# Fitting a minibinder to an arginine-rich face of an HxlR regulator

The target, an HxlR family transcriptional regulator from Actinomycetes, presents a surface where arginines and a lysine surround a small patch of aromatic and alanine side chains. A binder has to accommodate those flexible positive charges and the nonpolar ground between them.

Target sequence: MSVRAAQNREPLQTPTVRGRPCAIAAALEIVGDRWSLLIIREVNLGHHRFGEIARNTGAPRDRLAARLKELVAAGVLERTTYQEAPPRCGYYLSEAGRDLIPVLQVLRQWGNRWAVEQPPISMRHRDHELSVGHTCDACGEPVDYAEVSRVRVTDEC

Starting binder, 67 residues: SMTEEEIKEELLEYIEDELLENYLVLLDNDDPNSEEAIEARKKMKEYYELMKKYFPEDYAKSFIYGN

Structure prediction before any mutation:
Amino acid sequence: MSVRAAQNREPLQTPTVRGRPCAIAAALEIVGDRWSLLIIREVNLGHHRFGEIARNTGAPRDRLAARLKELVAAGVLERTTYQEAPPRCGYYLSEAGRDLIPVLQVLRQWGNRWAVEQPPISMRHRDHELSVGHTCDACGEPVDYAEVSRVRVTDEC
Amino acid sequence: SMTEEEIKEELLEYIEDELLENYLVLLDNDDPNSEEAIEARKKMKEYYELMKKYFPEDYAKSFIYGN
């Protein structure tokens, strides 16, 4: 019996982000390509098999395979064997992956307003169209972006 | 019992999974001339031929950008 690779989540490589150090830039190093957010959308919709994801995203299969591997290594997706003989695997959202779902909804809202003439899909919340907004959890108020400022902190604080 | 259409769908997914597994071998292998890489490419060719034979529409779409 071989020792399985235990929890060998390789540590995220934290590449040097070009330009100003920034969590947005770091996030884009993980999901800033053409396909990653579309993959996350498909997995969130319940499509866990490679062929389903490939057909629904339109991604070339070599790119999709590489991207799925990278998303698993980054801890955004988990790859789980659901059949042993023959082995078959599915892709599932990690906690980090699920935390990107609100980002998809904000991006969709932006795309509906600025990138298409007619929204192709209506996302429903209960009996109405979903419309997401931003509230600051610390104070409970809607966010006024004119009141947002930056404060530099060190990694060791 | 599975319908004939359900059997075909499972066969397509099996071919897709086998192609993926062998492509992952190539991604993990730095030497394109290693025995592992040569065998993986050989298996991928075999499974692409099966896809071409039994699922020609899916084969034709395998490299299409955007939907």

The structures and all effects on binding are a model's predictions, presumably reasonable but never measured. The binder starts with its first helix lying across the site and its third touching the edge. Each candidate is made from the current lead and compared with it.

## Glutamate 18 to glutamine

Binder Glu18, in the first helix, has no lasting contact with the target. With glutamine there, predicted binding is stronger, and the candidate becomes the current lead. Gln18 rests against target Pro86 and hydrogen bonds to the backbone of Pro87, while binder Asp17 gains a salt bridge to target Arg88. An amide can donate a hydrogen bond where a carboxylate cannot, which may contribute.

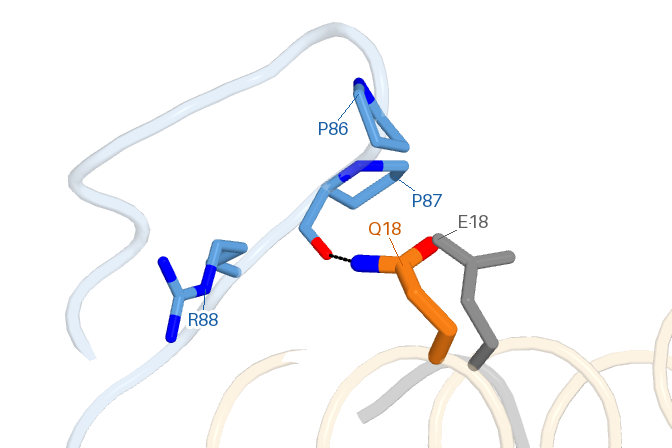
Glutamate 18 to glutamine beside target Pro86, Pro87 and Arg88, with the old side chain gray, the new one orange and target residues blue. These views use one predicted model apiece and draw its polar contacts as dashes; some don't hold up in repeat predictions, and the text doesn't count them.

## Asparagine 67 to glutamine

The binder's terminal Asn67 makes no consistent target contact. Lengthening it leaves predicted affinity about the same, and the lead stands. Gln67 finds no partner either.

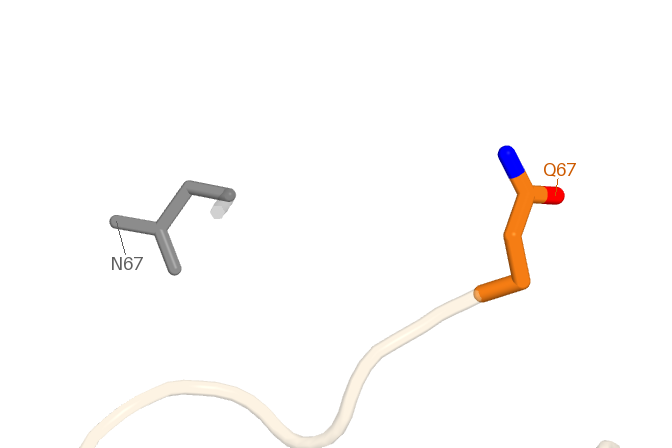
Asparagine 67 to glutamine, with the old binder laid onto the new pose and no target residue near enough to draw.

## Tyrosine 65 to asparagine

Binder Tyr65, in the third helix, touches target Pro60 in the starting design but has no stable contact in the current lead. The asparagine candidate is a far better predicted binder and takes over. Asn65 hydrogen bonds to the backbone of target Gly58. Binder Glu16 and Tyr23 now lean on target Arg61, and binder Leu27 on target Ala65, suggesting that the smaller residue lets the binder settle more snugly.

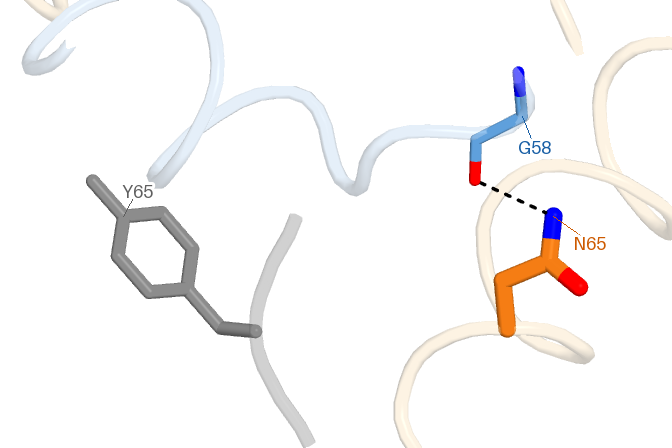
Tyrosine 65 to asparagine near target Gly58, with the old binder laid onto the new pose.

## Glutamate 10 to tryptophan and tyrosine 14 to aspartate

In the first helix, binder Glu10 forms salt bridges with target Arg49 and Arg88, and binder Tyr14 lies against target Pro86. Together these swaps are expected to hurt badly, and both are dropped. Trp10 only grazes Arg88. Asp14 pairs with that arginine, but binder Glu13 loses its bridge to target Arg55. Disrupted charge pairing is a plausible cause, though neither swap is tested alone.

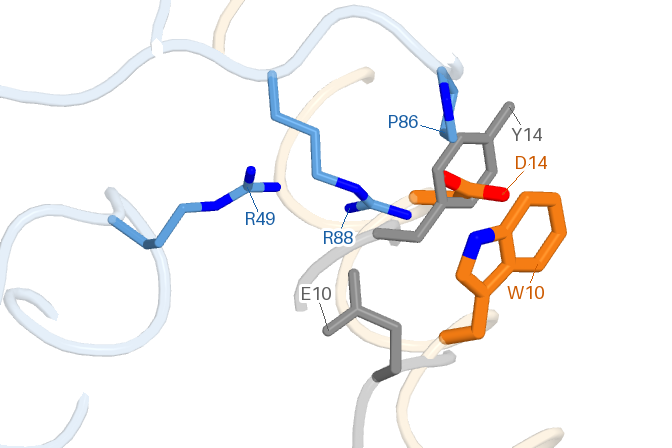
Glutamate 10 to tryptophan and tyrosine 14 to aspartate, with target Arg49, Pro86 and Arg88.

## Glutamate 13 to arginine

Binder Glu13 rests on target Arg49 and bridges to Arg55, although the like-charged target Glu52 is close. Reversing its charge makes predicted binding much weaker, so glutamate stays. The model cannot place this candidate reliably. Repulsion from the arginines probably outweighs any attraction to Glu52.

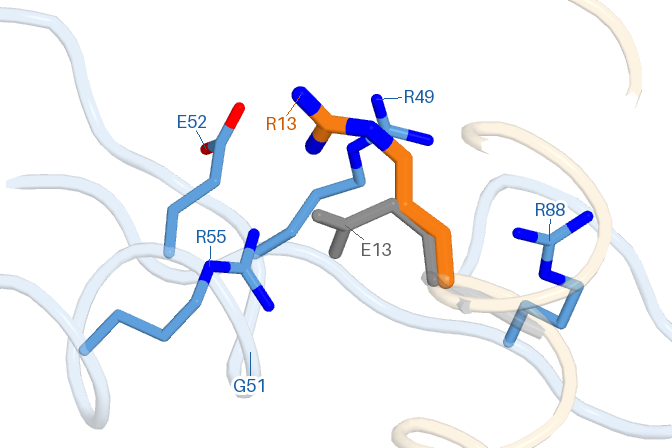
Glutamate 13 to arginine, laid onto the earlier pose among target Arg49, Gly51, Glu52, Arg55 and Arg88.

## Aspartate 17 to alanine

Binder Asp17 hydrogen bonds to target Tyr82 and lies against Arg88, forming a salt bridge. Predicted affinity is lower with alanine, and the swap is discarded. Ala17 holds no contact with the target. Small gains elsewhere, including binder Leu24 against target Lys69, apparently cannot replace a negative charge here.

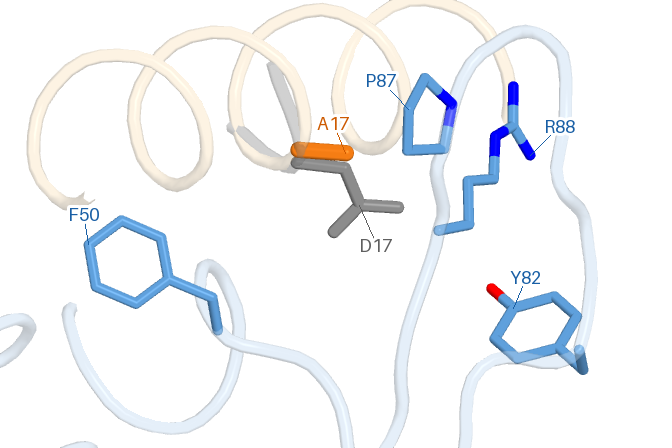
Aspartate 17 to alanine, with target Phe50, Tyr82, Pro87 and Arg88.

## Glutamate 16 to tryptophan and aspartate 28 to leucine

Binder Glu16 sits against target Gly51 and Arg61 and forms salt bridges with Arg55 and Arg61. Farther along the helix, binder Asp28 pairs with target Lys69. This candidate is a much poorer predicted binder and is set aside. Its position on the target is uncertain. Lost charges or the bulk of tryptophan could be responsible, and the paired swaps cannot be separated here.

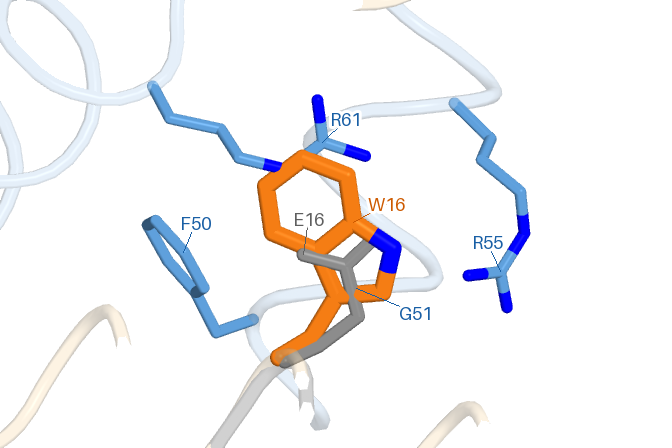
Glutamate 16 to tryptophan, laid onto the earlier pose beside target Phe50, Gly51, Arg55 and Arg61.

## Aspartate 28 to serine

This swap alone removes binder Asp28, the salt-bridge partner of target Lys69. Predicted binding is essentially unchanged, and the lead is kept. Ser28 just brushes the lysine, while binder Leu24 comes against it. The bridge seems dispensable, which casts suspicion on Trp16 in the previous candidate without clearing Leu28.

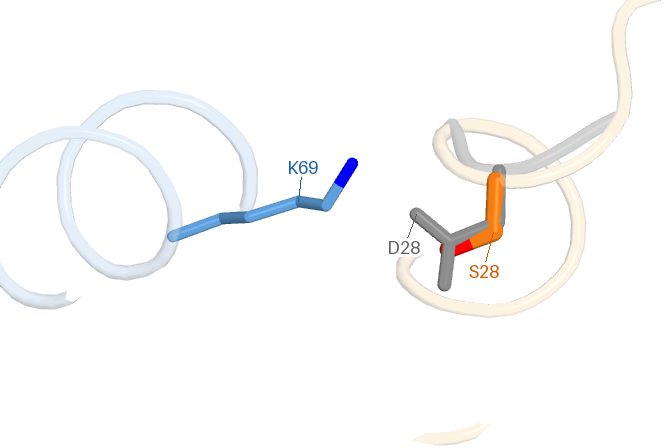
Aspartate 28 to serine beside target Lys69.

## Glutamine 18 to valine

Binder Gln18 lies against target Pro86 in the current lead. Valine is expected neither to help nor to hurt, so glutamine remains. Val18 loses that contact, and binder Asp17 loses its hydrogen bond to target Tyr82. The earlier gain at position 18 may therefore owe more to removing glutamate than to glutamine's own contacts.

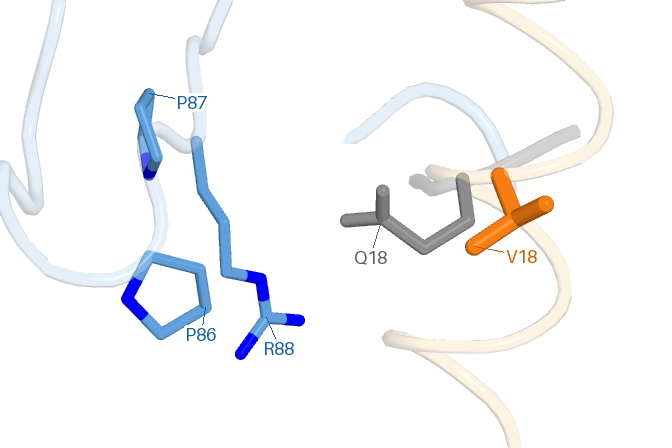
Glutamine 18 to valine, with target Pro86, Pro87 and Arg88.

## Glutamine 18 to valine and leucine 19 to aspartate

Binder Gln18 touches target Pro86, and neighboring binder Leu19 only skims target Arg61. With both replaced, predicted affinity is far lower, and neither swap is kept. No trustworthy bound arrangement emerges. Since valine alone is tolerated, Asp19 is the likely cause. Aspartate favors helices poorly, and the leucine may support the binder's own fold.

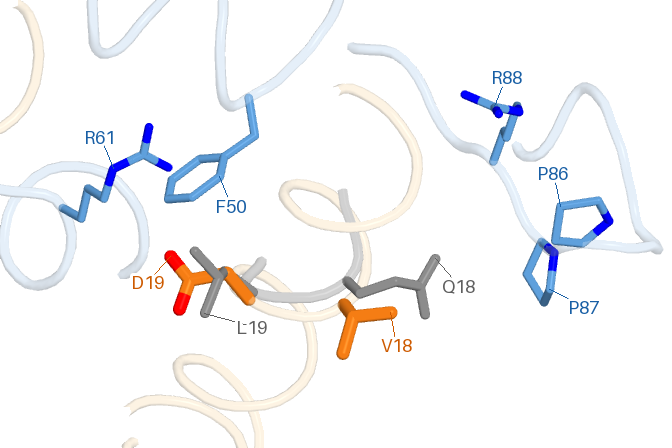
Glutamine 18 to valine and leucine 19 to aspartate, with target Phe50, Arg61, Pro86, Pro87 and Arg88.

## Aspartate 28 to glutamate

Binder Asp28, paired with target Lys69, grows by a methylene. The candidate is about as good a predicted binder as the current lead, which stays. Glu28 lies against the lysine without the salt bridge, again suggesting that this pairing matters little.

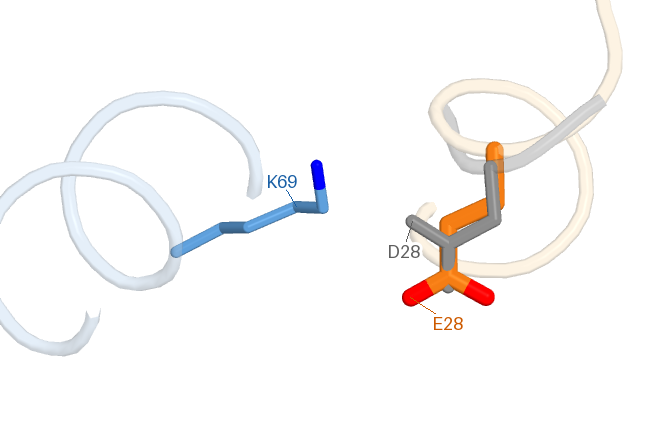
Aspartate 28 to glutamate beside target Lys69.

## Tyrosine 23 to valine

Binder Tyr23, in the first helix, covers target Arg61, Asp62 and Ala65. Predicted binding is far weaker with valine, so tyrosine is retained. Val23 still meets Asp62 and Ala65 but no longer reaches Arg61, and binder Glu16 also loses its close fit against that arginine. The short, branched side chain probably leaves a gap.

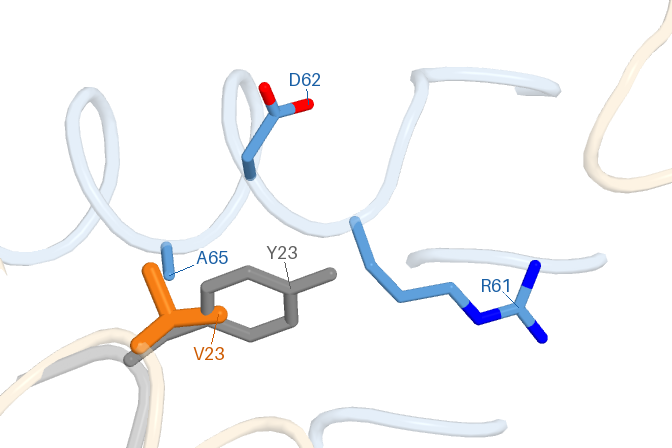
Tyrosine 23 to valine, with target Arg61, Asp62 and Ala65.

## Tyrosine 23 to methionine

Methionine now replaces binder Tyr23 over target Arg61, Asp62 and Ala65. Predicted affinity hardly moves, and the lead is unchanged. Met23 reaches all the same residues, although binder Glu10 loses its bridge to target Arg49. Alongside valine, this suggests that length and nonpolar surface matter more here than a ring or hydroxyl.

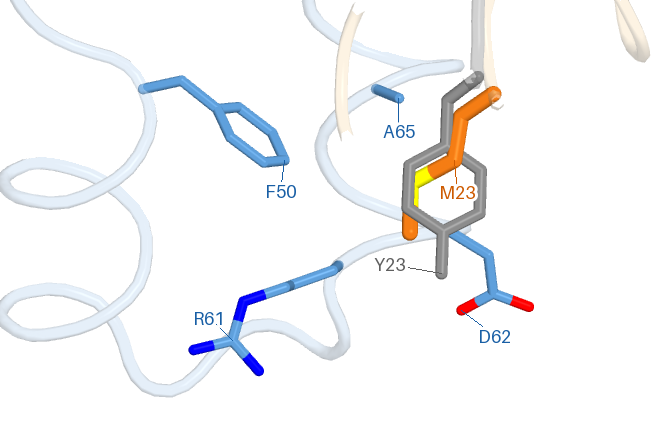
Tyrosine 23 to methionine, with target Phe50, Arg61, Asp62 and Ala65.

## Leucine 24 to glutamine

Binder Leu24 makes glancing contact with target Ala65, Lys69, Arg79 and Tyr91. The swap is expected to hurt and is not adopted. Gln24 does hydrogen bond to Arg79 and the backbone of Ala65, but binder Tyr14 slips off target Pro86. The new bonds may not repay the cost of drawing an amide out of water.

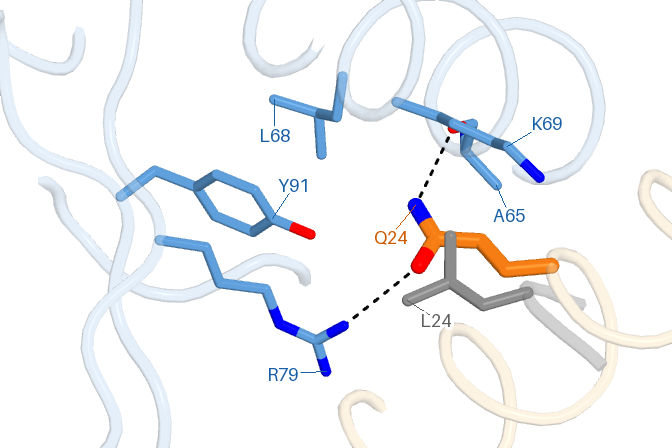
Leucine 24 to glutamine among target Ala65, Leu68, Lys69, Arg79 and Tyr91.

## Leucine 20 to lysine

Binder Leu20 nestles among target Phe50, Ala65 and Tyr91. Lysine makes a far poorer predicted binder, so leucine stays. Of those contacts, Lys20 keeps only Phe50, and its charge lands near target Arg79. Binder Asp17 also loses its bridge to target Arg88. Lost hydrophobic packing and charge repulsion probably both contribute.

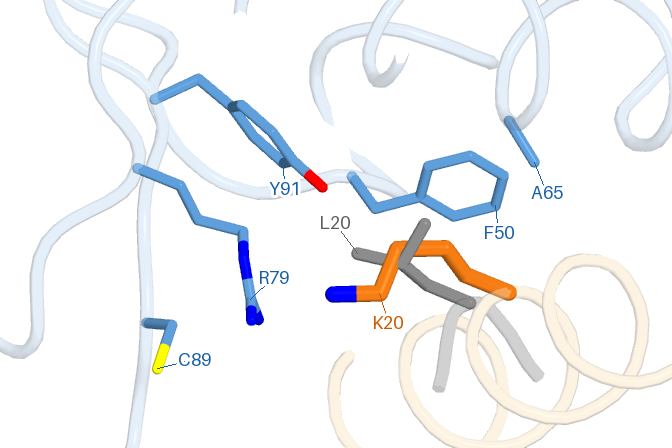
Leucine 20 to lysine among target Phe50, Ala65, Arg79, Cys89 and Tyr91.

## Serine 62 to alanine

Binder Ser62, in the third helix, lightly touches target Arg61. Alanine is expected to help, and this candidate becomes the current lead. Ala62 is just as marginal a contact. Binder Leu24 gains target Lys69, while binder Asp17 loses its hydrogen bond to target Tyr82. These shifts do not explain the gain, though alanine may steady the helix.

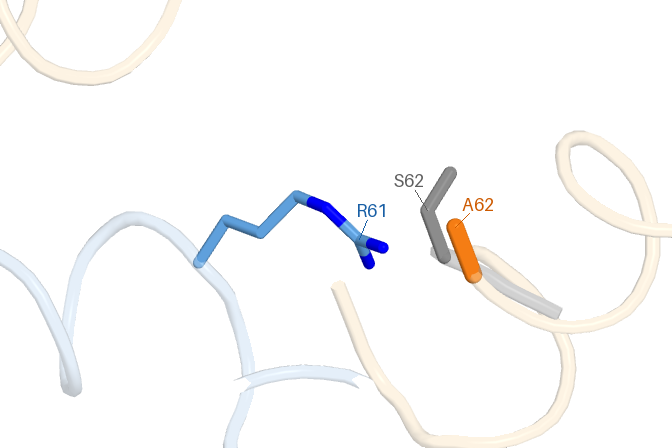
Serine 62 to alanine beside target Arg61.

## Methionine 44 to leucine and asparagine 67 to glutamine

Binder Met44, in the second helix, has no regular target contact, while binder Asn67 now grazes target Pro60 and Arg61. Predicted affinity is higher, and both swaps enter the lead. Leu44 also stays clear of the target, whereas Gln67 settles against Pro60. Glutamine alone made no difference in an earlier lead, so the gain could reflect leucine's effect on the fold, glutamine's new setting, or both.

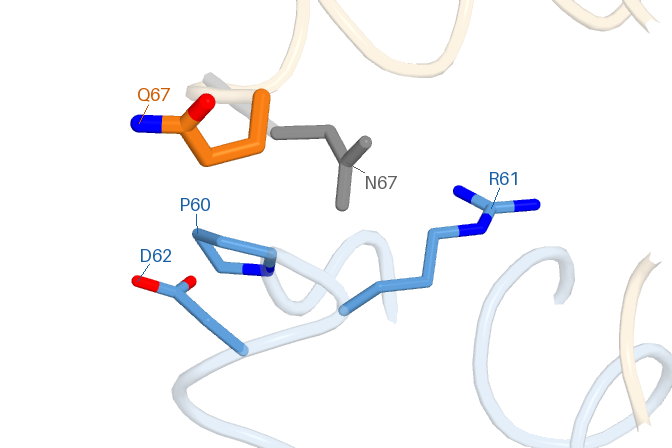
Asparagine 67 to glutamine, with target Pro60, Arg61 and Asp62.

## Aspartate 58 to glutamate

Binder Asp58, in the third helix, is at the fringe of target Arg55. With glutamate, predicted binding is much the same, and the swap is not carried forward. Glu58 and binder Leu12 both come against Arg55, but binder Glu10 loses its bridge to target Arg49, perhaps an even trade.

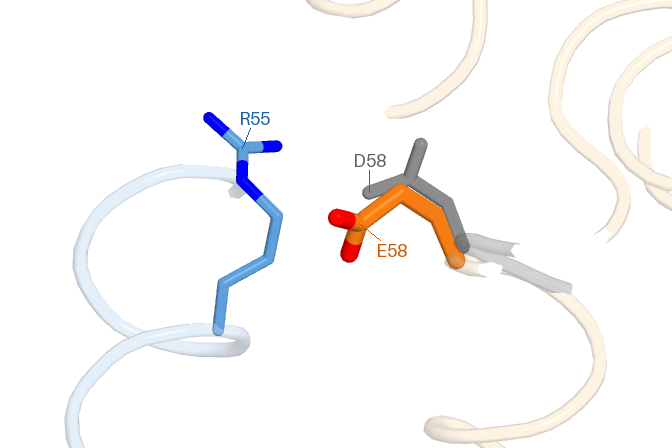
Aspartate 58 to glutamate beside target Arg55.

## The resulting design

The best design carries glutamate 18 to glutamine, methionine 44 to leucine, serine 62 to alanine, tyrosine 65 to asparagine and asparagine 67 to glutamine. It is a far better predicted binder than the start, and its interface is modelled with confidence.

Final binder: SMTEEEIKEELLEYIEDQLLENYLVLLDNDDPNSEEAIEARKKLKEYYELMKKYFPEDYAKAFINGQ

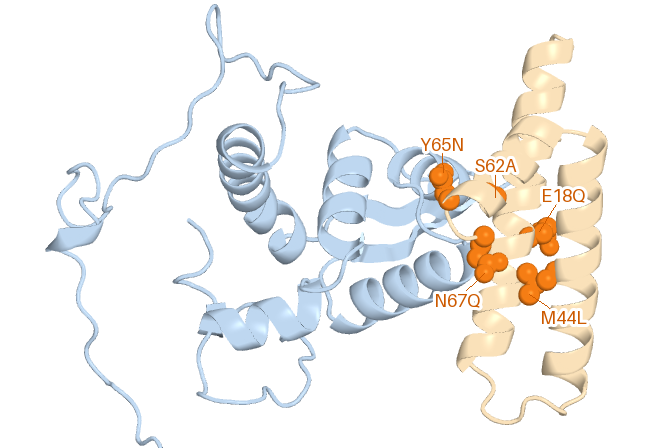
The final complex, with the target pale blue, the binder pale orange and side chains that differ from the start as orange spheres.

## What this target wants from a binder

The predictions favor a helix with acidic side chains facing the target's arginines. In the final model, binder Glu10 pairs with target Arg49 and Arg88, Glu13 with Arg55, Glu16 with Arg55 and Arg61, Asp17 with Arg49, and Glu21 with Arg79. The evidence is most direct for positions 13 and 17. Positions 10 and 16 change only in double swaps, and 21 is untested.

Beside these charges, the predictions favor nonpolar packing: binder Leu20 against target Phe50, Ala65 and Tyr91, a long side chain such as tyrosine or methionine at 23 reaching target Arg61, and leucine at 24 beside target Lys69. Binder Leu27, also untested, covers target Ala65, Ala66 and Lys69. At the margins, the model prefers a neutral residue at binder position 18, alanine at 62 and asparagine at 65, while 28 accepts serine or either acid.

The predictions argue against positive charge at binder positions 13 and 20, valine at 23, glutamine at 24 and probably aspartate at 19. Acid is not welcome everywhere on this basic site, and a new hydrogen bond or salt bridge does not by itself mean stronger predicted binding.